# Design review: a minibinder for a Cytophagales UDP-sugar hydrolase

The target is UDP-2,4-diacetamido-2,4,6-trideoxy-beta-L-altropyranose hydrolase from Cytophagales, or possibly one domain of it: MNRILFRADGNAQIGLGHVMRCLALADMLTGEFSMRFSIVEPTSEVSALIENAGLSVNPLPLSTQQADFLDQIQSDDIVVLDGYAFDESFQKAVQSRAKKLVFIDDLVAGHQVADVVINHAGGVATTDYDASSDTQFCLGPHYALLRPEFLQPEGFGEAPTAGPIFVSLGGADPQNTSLTVLEAIQQVDVTLPVHIVLGPFHPNRQAIEDARNKLPNLTILQNLSAPQMVSELQQCSLAITACSTISYEVCAINRPLIAIVTADNQARLAQFLSEEKLALSVNFPTLLTRMKPVLALDQLLKFAIQSFQFSPENTVETLANQRRFFDGRSPERFRTLFRQLSA

The starting design is a 92-residue minibinder: GYADAEVESGDGTYKVRVELDDDEVLSIFILDKKTNEVMALEAVLDAEKLSEDTLRVRAIKARYDKKGKLVEKHVVIEIDKKTNDAKAEVSD

Modelled complex:
């Protein structure tokens, strides 16, 4: 049986994004490959996450991590790396030992040596990379590394016209953008239910609870599983989210989307979503620090919601574009790729 | 209140909203219909009362391009306060 060896780290300092992308790919390859996961000093919770995905966990000591990992590689391994610490020199060392090297990237930086580079970010082309002539590229949402519940070629049905407005601004939401969105919805004179998802460490849940005084149809949700998230998005008539992985999940479910830039590193994703007309993007401009600001974010969001309501033909185009980019067939594409790599 | 305008210019098609408190401009929002981007304009450069019923506002639309260069455009908006109709122009 062909073998895959994953290498990524995940902890409180760096988060779980690299691990989760690897596990998304592993799920697509289940039943065809023998898969292992090497990770520096995982917590029991992270080990369980990987084991529950059907992979054996090989913990690495921090001090010897690179040498120990290289010693584990066998000549019939396909190695998958995800992380910022795996520079060109390390990747060449992996290549000298492995059958093939696959690198999951999101930086578009440096000279690429891997046999395959995966980058599911939109708006990236092969010409943006400096790479070996032998490098194969898997770029854009056709190679989306999403949870399996979001990868359905048959789709999720048509968007309801009168379903709840769904709101999700991410785990911590330190600026309480969630509250500002609710204040904007209140001002639009919308009678639809509002369903808002809060992260476990949201800084001011009480302010969100108090918003019920002016939004009696507000439902506050927390700790949603993937199937529960799919159910919420299927039912919604509009999603208002941060420009992050949740935006891709909305597009995969195929629902109208307002995407809010909440951090500077989200600008490229926001640009992709807006220029390809996958979402209406709301950019809270950091440029205002150079000039006297006259901006109220709740009024900007009100304008965005109202602009969306007055242009129903844009909704049809947006939903068609989302389906074109997010067709639910990345598992088929990755299975084909990895079968070729193992031949 | 607010006044809205639809704008055709050399670089695109826009929907512009000016939020007002009497004669005072509170904010100016723009939807760029080509890029599907909604933003606030950076600054009100001036607001001039042309008549009892007409206000002219000048503001800056600014963004960083893909290469990190700051690109600035000027937006001039004339508002008929009786109707809340507006006309706008976008220029370099």
């Amino acid at each position: 049986m062909n073998r895959i060896l994953f290498r990524a780290d995940g902890n409180a300092q760096i988060g779980l994004g690299h691990v989760m992308r690897c596990l998304a790919l592993a799920d697509m390859l289940t039943g065809e490959f023998s898969m292992r996961f090497s990770i520096v000093e995982p917590t029991s919770e992270v080990s369980a996450l990987i084991e529950n995905a059907g992979l054996s966990v090989n913990p690495l000591p921090l001090s010897t991590q690179q040498a120990d990992f290289l010693d584990q590689i066998q000549s019939d391994d396909i190695v998958v790396l995800d992380g910022y610490a795996f520079d060109e020199s390390f990747q060449k060392a992996v290549q000298s030992r492995a059958k093939k090297l696959v690198f999951i990237d999101d930086l578009v930086a440096g000279h690429q040596v891997a046999d395959v580079v995966i980058n599911h970010a939109g708006g990236v082309a092969t010409t943006d990379y400096d790479a070996s002539s032998d490098t194969q590229f898997c770029l854009g949402p056709h190679y989306a590394l999403l949870r399996p519940e979001f990868l359905q070629p048959e789709g999720f049905g048509e968007a309801p016209t009168a379903g709840p407005i769904f709101v999700s601004l991410g785990g911590a939401d330190p600026q309480n953008t969630s509250l500002t969105v609710l204040e904007a919805i209140q001002q639009v004179d919308v009678t639809l239910p509002v369903h808002i998802v809060l992260g476990p460490f949201h800084p001011n849940r009480q302010a969100i609870e108090d918003a019920r005084n002016k939004l009696p149809n507000l439902t506050i949700l927390q700790n949603l599983s993937a199937p529960q998230m799919v159910s919420e998005l299927q039912q919604c008539s509009l999603a208002i989210t941060a420009c992050s992985t949740i935006s891709y999940e909305v597009c995969a479910i195929n629902r109208p989307l307002i995407a809010i830039v909440t951090a500077d590193n989200q600008a490229r994703l926001a640009q992709f979503l807006s220029e390809e007309k996958l979402a209406l993007s709301v950019n809270f401009p950091t440029l205002l620090t150079r000039m006297k600001p006259v901006l109220a974010l709740d009024q900007l969001l009100k304008f965005a919601i109202q602009s969306f309501q007055f242009s129903p033909e844009n909704t049809v185009e947006t939903l068609a574009n989302q389906r074109r980019f997010f067709d639910g067939r990345s598992p088929e594409r990755f299975r084909t790729l990895f079968r070729q790599l193992s031949a | 209140g607010y006044a809205d305008a639809e704008v055709e210019s050399g670089d695109g098609t826009y929907k512009v909203r000016v939020e007002l408190d009497d004669d005072e401009v509170l904010s100016i929002f723009i939807l760029d219909k080509k890029t599907n981007e909604v933003m606030a304009l950076e600054a009100v450069l001036d607001a001039e009362k042309l008549s009892e019923d007409t206000l002219r506002v000048r503001a800056i639309k600014a963004r960083y391009d893909k290469k990190g260069k700051l690109v600035e455009k000027h937006v001039v908006i004339e508002i008929d306060k009786k109707t809340n109709d507006a006309k706008a122009e976008v220029s370099d």

The site combines a target strand, Leu280 to Asn283, with a neighboring helical surface bearing Gln299, Leu300 and Phe303. The binder's fourth strand pairs with the target strand through the backbones of Asn36 and Val38, while binder Lys15, Arg17, Phe29, Leu31 and Val38 gather around target Phe303. All structures here are modeled, so every effect on binding is a prediction rather than a measurement.

## The sheet facing target Phe303

The first variant, L31I, is expected to be a weaker binder than the start. Leu31, on the binder's third strand, rests against target Phe303, whereas the isoleucine variant cannot be placed reliably. Both side chains are hydrophobic and similar in size, so the difference may lie in shape.

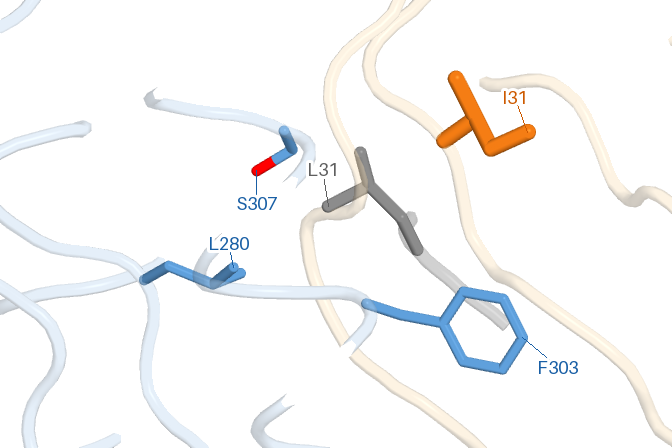
Binder mutation L31I, with the old side chain in gray, the new one in orange, and target Leu280, Phe303 and Ser307 in blue. Each close-up shows one of several predicted models, with close polar atoms joined by dashes; only those that persist from model to model count as bonds in the text.

With L31Y, predicted affinity is much higher. Tyrosine keeps the contact with target Phe303, reaches Leu280, Ser307 and Ser311, and hydrogen bonds to Ser311 and Asn314. A ring tipped with a hydroxyl seems well suited to this hydrophobic patch with a polar rim. Among other shifts, binder Lys34 gains a backbone hydrogen bond to target Lys277, and binder Arg17 loses its bond to target Gln306. This variant becomes the working design.

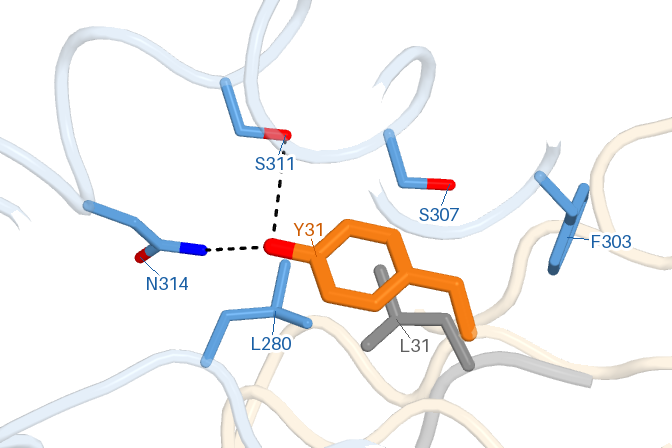
Binder mutation L31Y beside target Leu280, Phe303, Ser307, Ser311 and Asn314.

## Around target Arg290, Met291 and Leu300

E42F is expected to reduce affinity sharply relative to the working design. Glu42 sits in a binder loop and shares a backbone hydrogen bond with target Arg290; with phenylalanine, the binding arrangement becomes uncertain. That bond needs no particular side chain, but a bulky ring may disturb the loop that presents it.

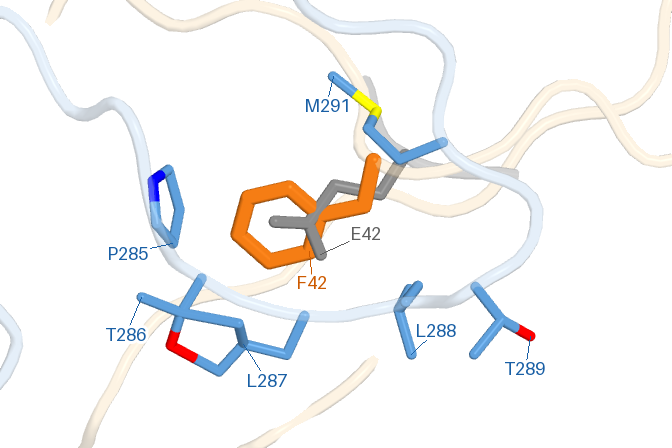
Binder mutation E42F with target Pro285 through Thr289 and Met291.

Predicted binding is also greatly reduced by A59E, on the binder's sixth strand. Alanine only grazes target Met291, and the glutamate variant yields no dependable complex. A larger, charged group may be hard to accommodate near methionine, though so faint a contact is thin evidence.

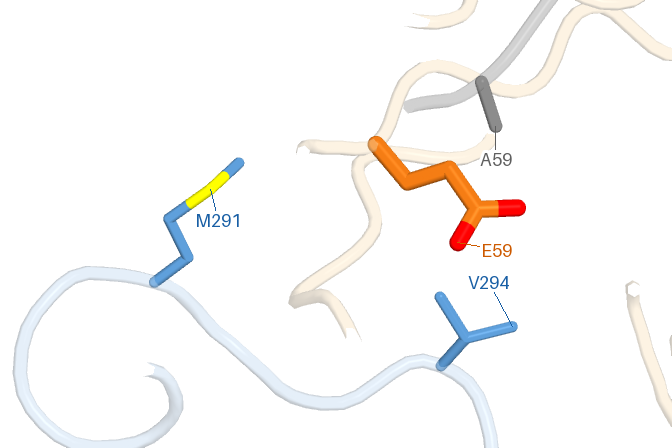
Binder mutation A59E near target Met291 and Val294.

Combining L26Y, F29M and A43L gives much lower predicted affinity. On the binder's third strand, Phe29 lies against target Gln299, Leu300 and Phe303, while Leu26 brushes target Met291 and Lys292. Binder loop residue Ala43 also skims Met291. The variant has no trustworthy placement, perhaps from losing the Phe29 ring or from crowding near Met291, but the three effects cannot be separated. The working design still carries only L31Y.

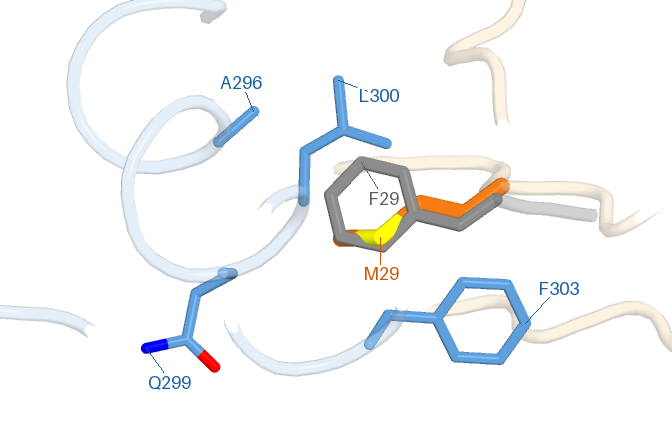
Binder mutation F29M against target Ala296, Gln299, Leu300 and Phe303.

## The polar borders at target Glu275 and Asn314

T35V is expected to enhance affinity and joins the working design. In the loop preceding the binder's pairing strand, threonine makes only glancing contact with target Ser274 and Lys277. Valine settles against target Glu275, plausibly using the nonpolar part of that side chain. Binder Arg63 also gains a salt bridge to Glu275, and binder Arg17 recovers its bond to target Gln306. These gains may outweigh the loss of backbone bonds from binder Lys33 and Lys34 to target Lys277.

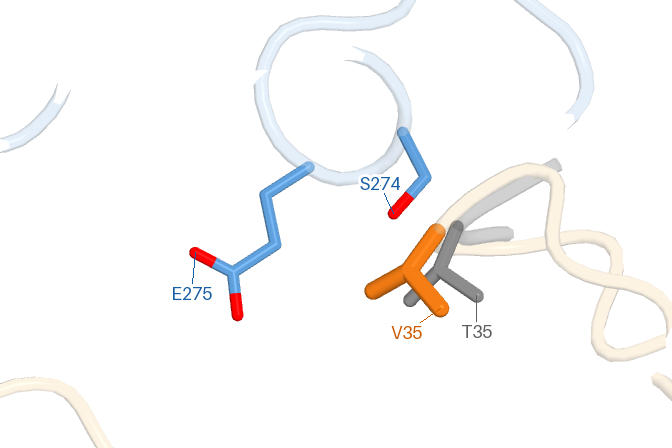
Binder mutation T35V beside target Ser274 and Glu275.

Y31F lowers predicted affinity. Phenylalanine still meets target Leu280, Phe303 and Ser307, but the hydrogen bond to Asn314 disappears. Since the mutation removes only the hydroxyl, that polar group appears to supply part of tyrosine's advantage.

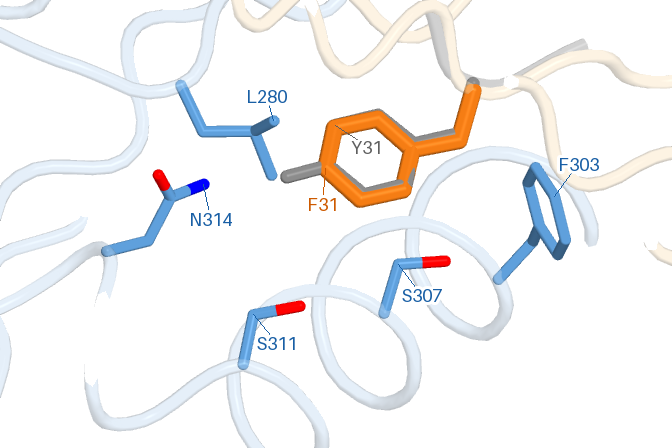
Binder mutation Y31F among target Leu280, Phe303, Ser307, Ser311 and Asn314.

The R63N variant is expected to be a weaker binder. From the binder's sixth strand, arginine lies along target Glu275 and forms a salt bridge with it. The shorter, neutral asparagine holds no lasting contact, suggesting that reach and positive charge matter here.

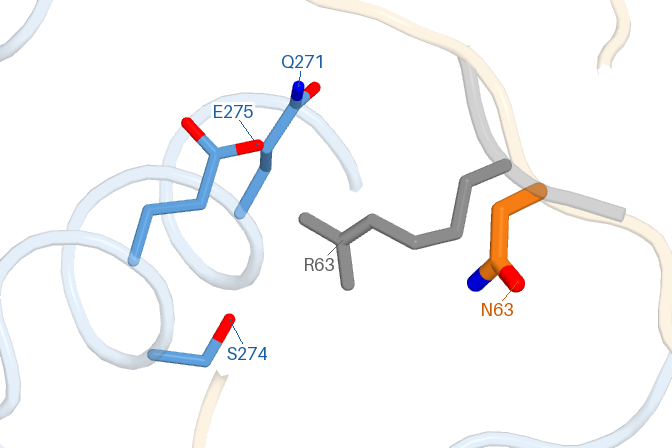
Binder mutation R63N with target Gln271, Ser274 and Glu275.

## The pairing strand and the binder's loops

With E42W, predicted binding is greatly reduced. In the current working design, binder Glu42 touches target Leu288 and Thr289 and hydrogen bonds to the backbone of Thr289 and Arg290. Tryptophan leaves the complex poorly defined. Together with E42F, this suggests that a large aromatic group is a poor substitute for a flexible carboxylate beside this target segment.

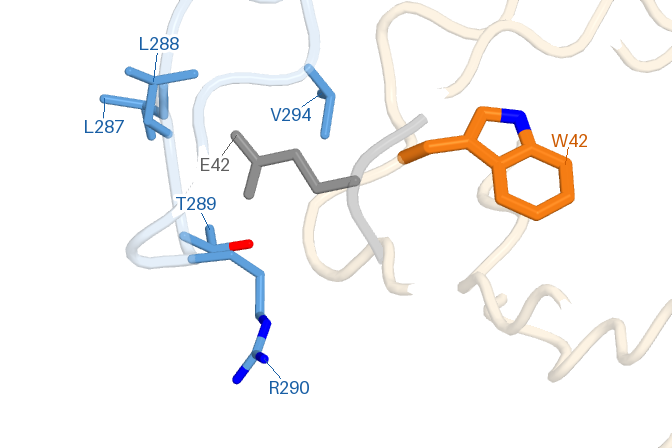
Binder mutation E42W, laid onto the earlier design's pose, with target Leu287, Leu288, Thr289, Arg290 and Val294.

Predicted affinity is higher with L41V, which is carried forward. Neither residue makes a persistent target contact from this position on the binder's fourth strand, so local contacts do not explain the result. Elsewhere, binder Tyr31 regains contact with target Ser311, and binder Lys33 and Lys34 make backbone hydrogen bonds to target Asn314 and Lys277, respectively. Binder Val35 loses touch with target Glu275, as does binder Ala40 with target Leu300.

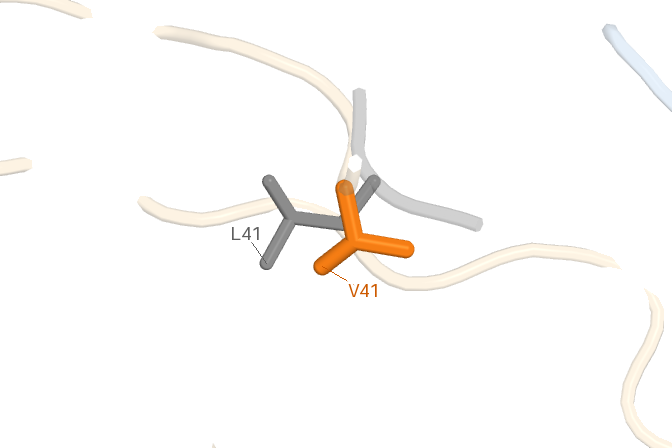
Binder mutation L41V, with no target residue near enough to be drawn.

The next variant combines M39Q, V41L and S51G, and predicted binding is improved. On the binder's fourth strand, Met39 lightly contacts target Asn283, Thr286 and Leu300, and glutamine stays just in reach of Asn283 and Leu300. Binder position 41 and loop position 51 hold no steady contact before or after.

The gains appear elsewhere: binder Ala40 pairs its backbone with target Asn283 and returns to Leu300, while binder Lys33 forms a salt bridge with target Glu313. Longer strand pairing may help, but no single mutation can take the credit. All three enter the working design, restoring leucine at position 41.

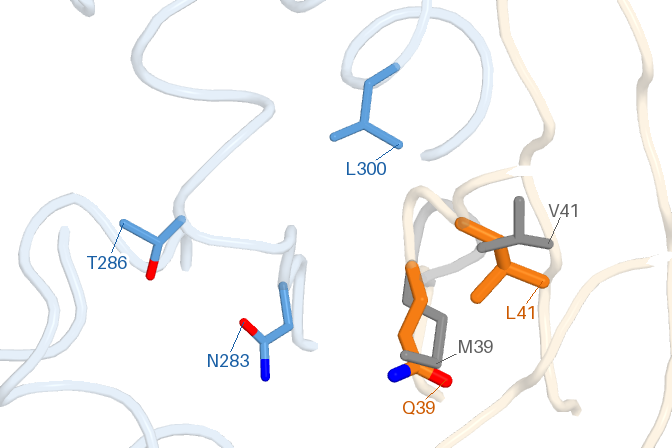
Binder mutations M39Q and V41L with target Asn283, Thr286 and Leu300.

G68T, on the binder's seventh strand, is expected to reduce affinity substantially. Glycine sits at the edge of contact with target Arg268, and threonine finds no stable partner. Binder Tyr31 loses its packing and hydrogen bond with target Ser311, and the bridge from binder Lys33 to target Glu313 breaks. A branched side chain may distort a backbone shape that glycine permits, shifting the interface indirectly.

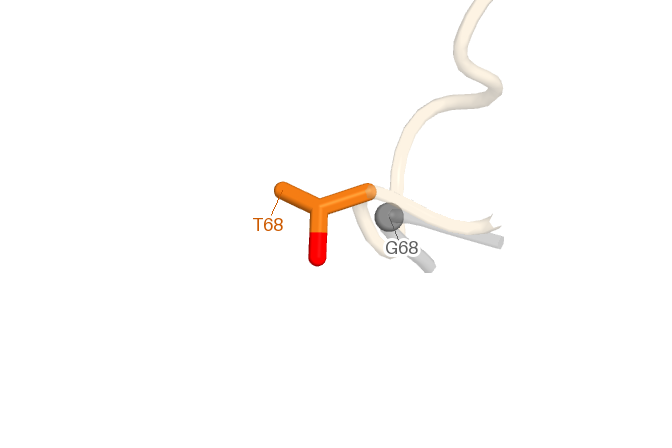
Binder mutation G68T, with the old binder laid onto the new pose and no target residue close enough to draw.

A variant carrying L26F, V38S and K66Y is expected to be a far weaker binder. Binder Leu26 has no regular target contact, but Val38 nestles among target Leu280, Phe303 and Ala304 while pairing with the backbones of Ser281 and Asn283. Binder loop residue Lys66 forms a salt bridge with target Glu276. No convincing complex emerges for the variant. Placing polar serine in a hydrophobic patch and removing a charge pair are both plausible causes, though neither is tested alone.

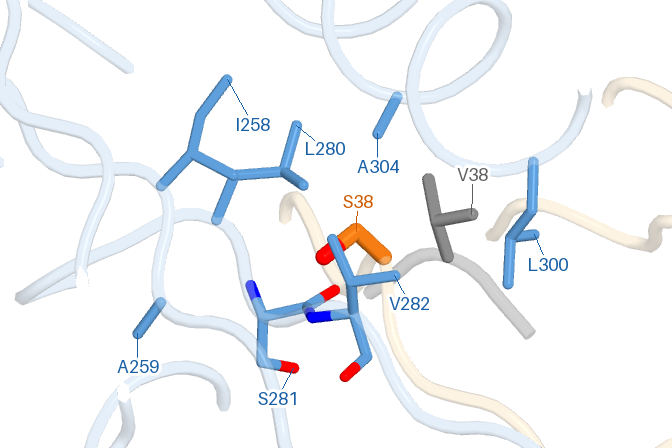
Binder mutation V38S, laid onto the earlier design's pose, with target residues including Leu280, Ser281, Val282, Leu300 and Ala304.

Together, N36A, A40G and R63I make predicted affinity much lower. Binder Asn36 hydrogen bonds to target Asn314 and the backbones of Ala279 and Ser281, and leans on Leu280. Binder Ala40 pairs with target Asn283 and contacts Phe284 and Leu300, while binder Arg63 bridges to target Glu275. The variant's position on the target is unresolved. It probably weakens both ends of the strand pairing and loses the salt bridge, but each mutation's share is unknown.

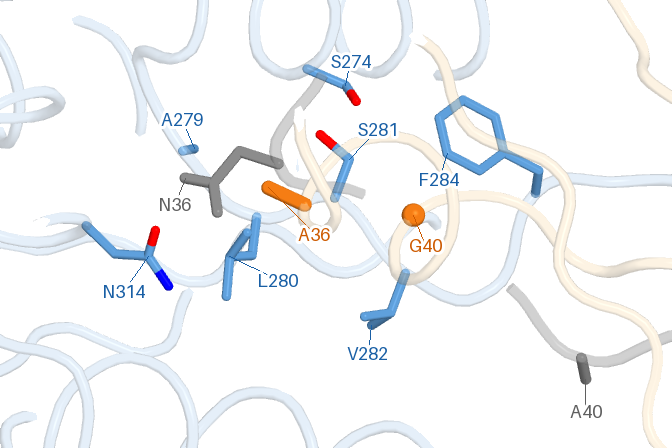
Binder mutations N36A and A40G with target residues including Ala279, Leu280, Ser281, Phe284 and Asn314.

## The whole interface

The best design overall carries L31Y, T35V, M39Q and S51G, with a confidently modeled interface and much higher predicted affinity than the start: GYADAEVESGDGTYKVRVELDDDEVLSIFIYDKKVNEVQALEAVLDAEKLGEDTLRVRAIKARYDKKGKLVEKHVVIEIDKKTNDAKAEVSD

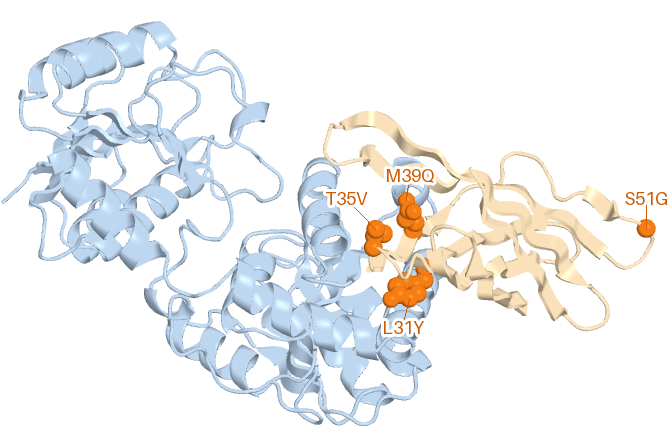
The final complex, with the target in pale blue, the binder in pale orange, and side chains that differ from the start as orange spheres.

The predictions favor a binder strand that pairs with target Ser281 and Asn283, carrying polar Asn36, hydrophobic Val38 and small Ala40, with aromatic Phe29 alongside on target Phe303. Support for these residues comes from contacts and combined mutations. Single mutations give clearer support for a ring with a hydroxyl at binder position 31, valine over threonine at 35, and a long cation at 63 facing target Glu275. Binder Lys33 and Lys66 add modeled salt bridges to target Glu313 and Glu276.

The predictions disfavor isoleucine at binder position 31, large aromatics at 42, glutamate at 59 and threonine in place of Gly68. The last three positions lie outside the final design's main contacts, so a peripheral location does not make a residue safe to change.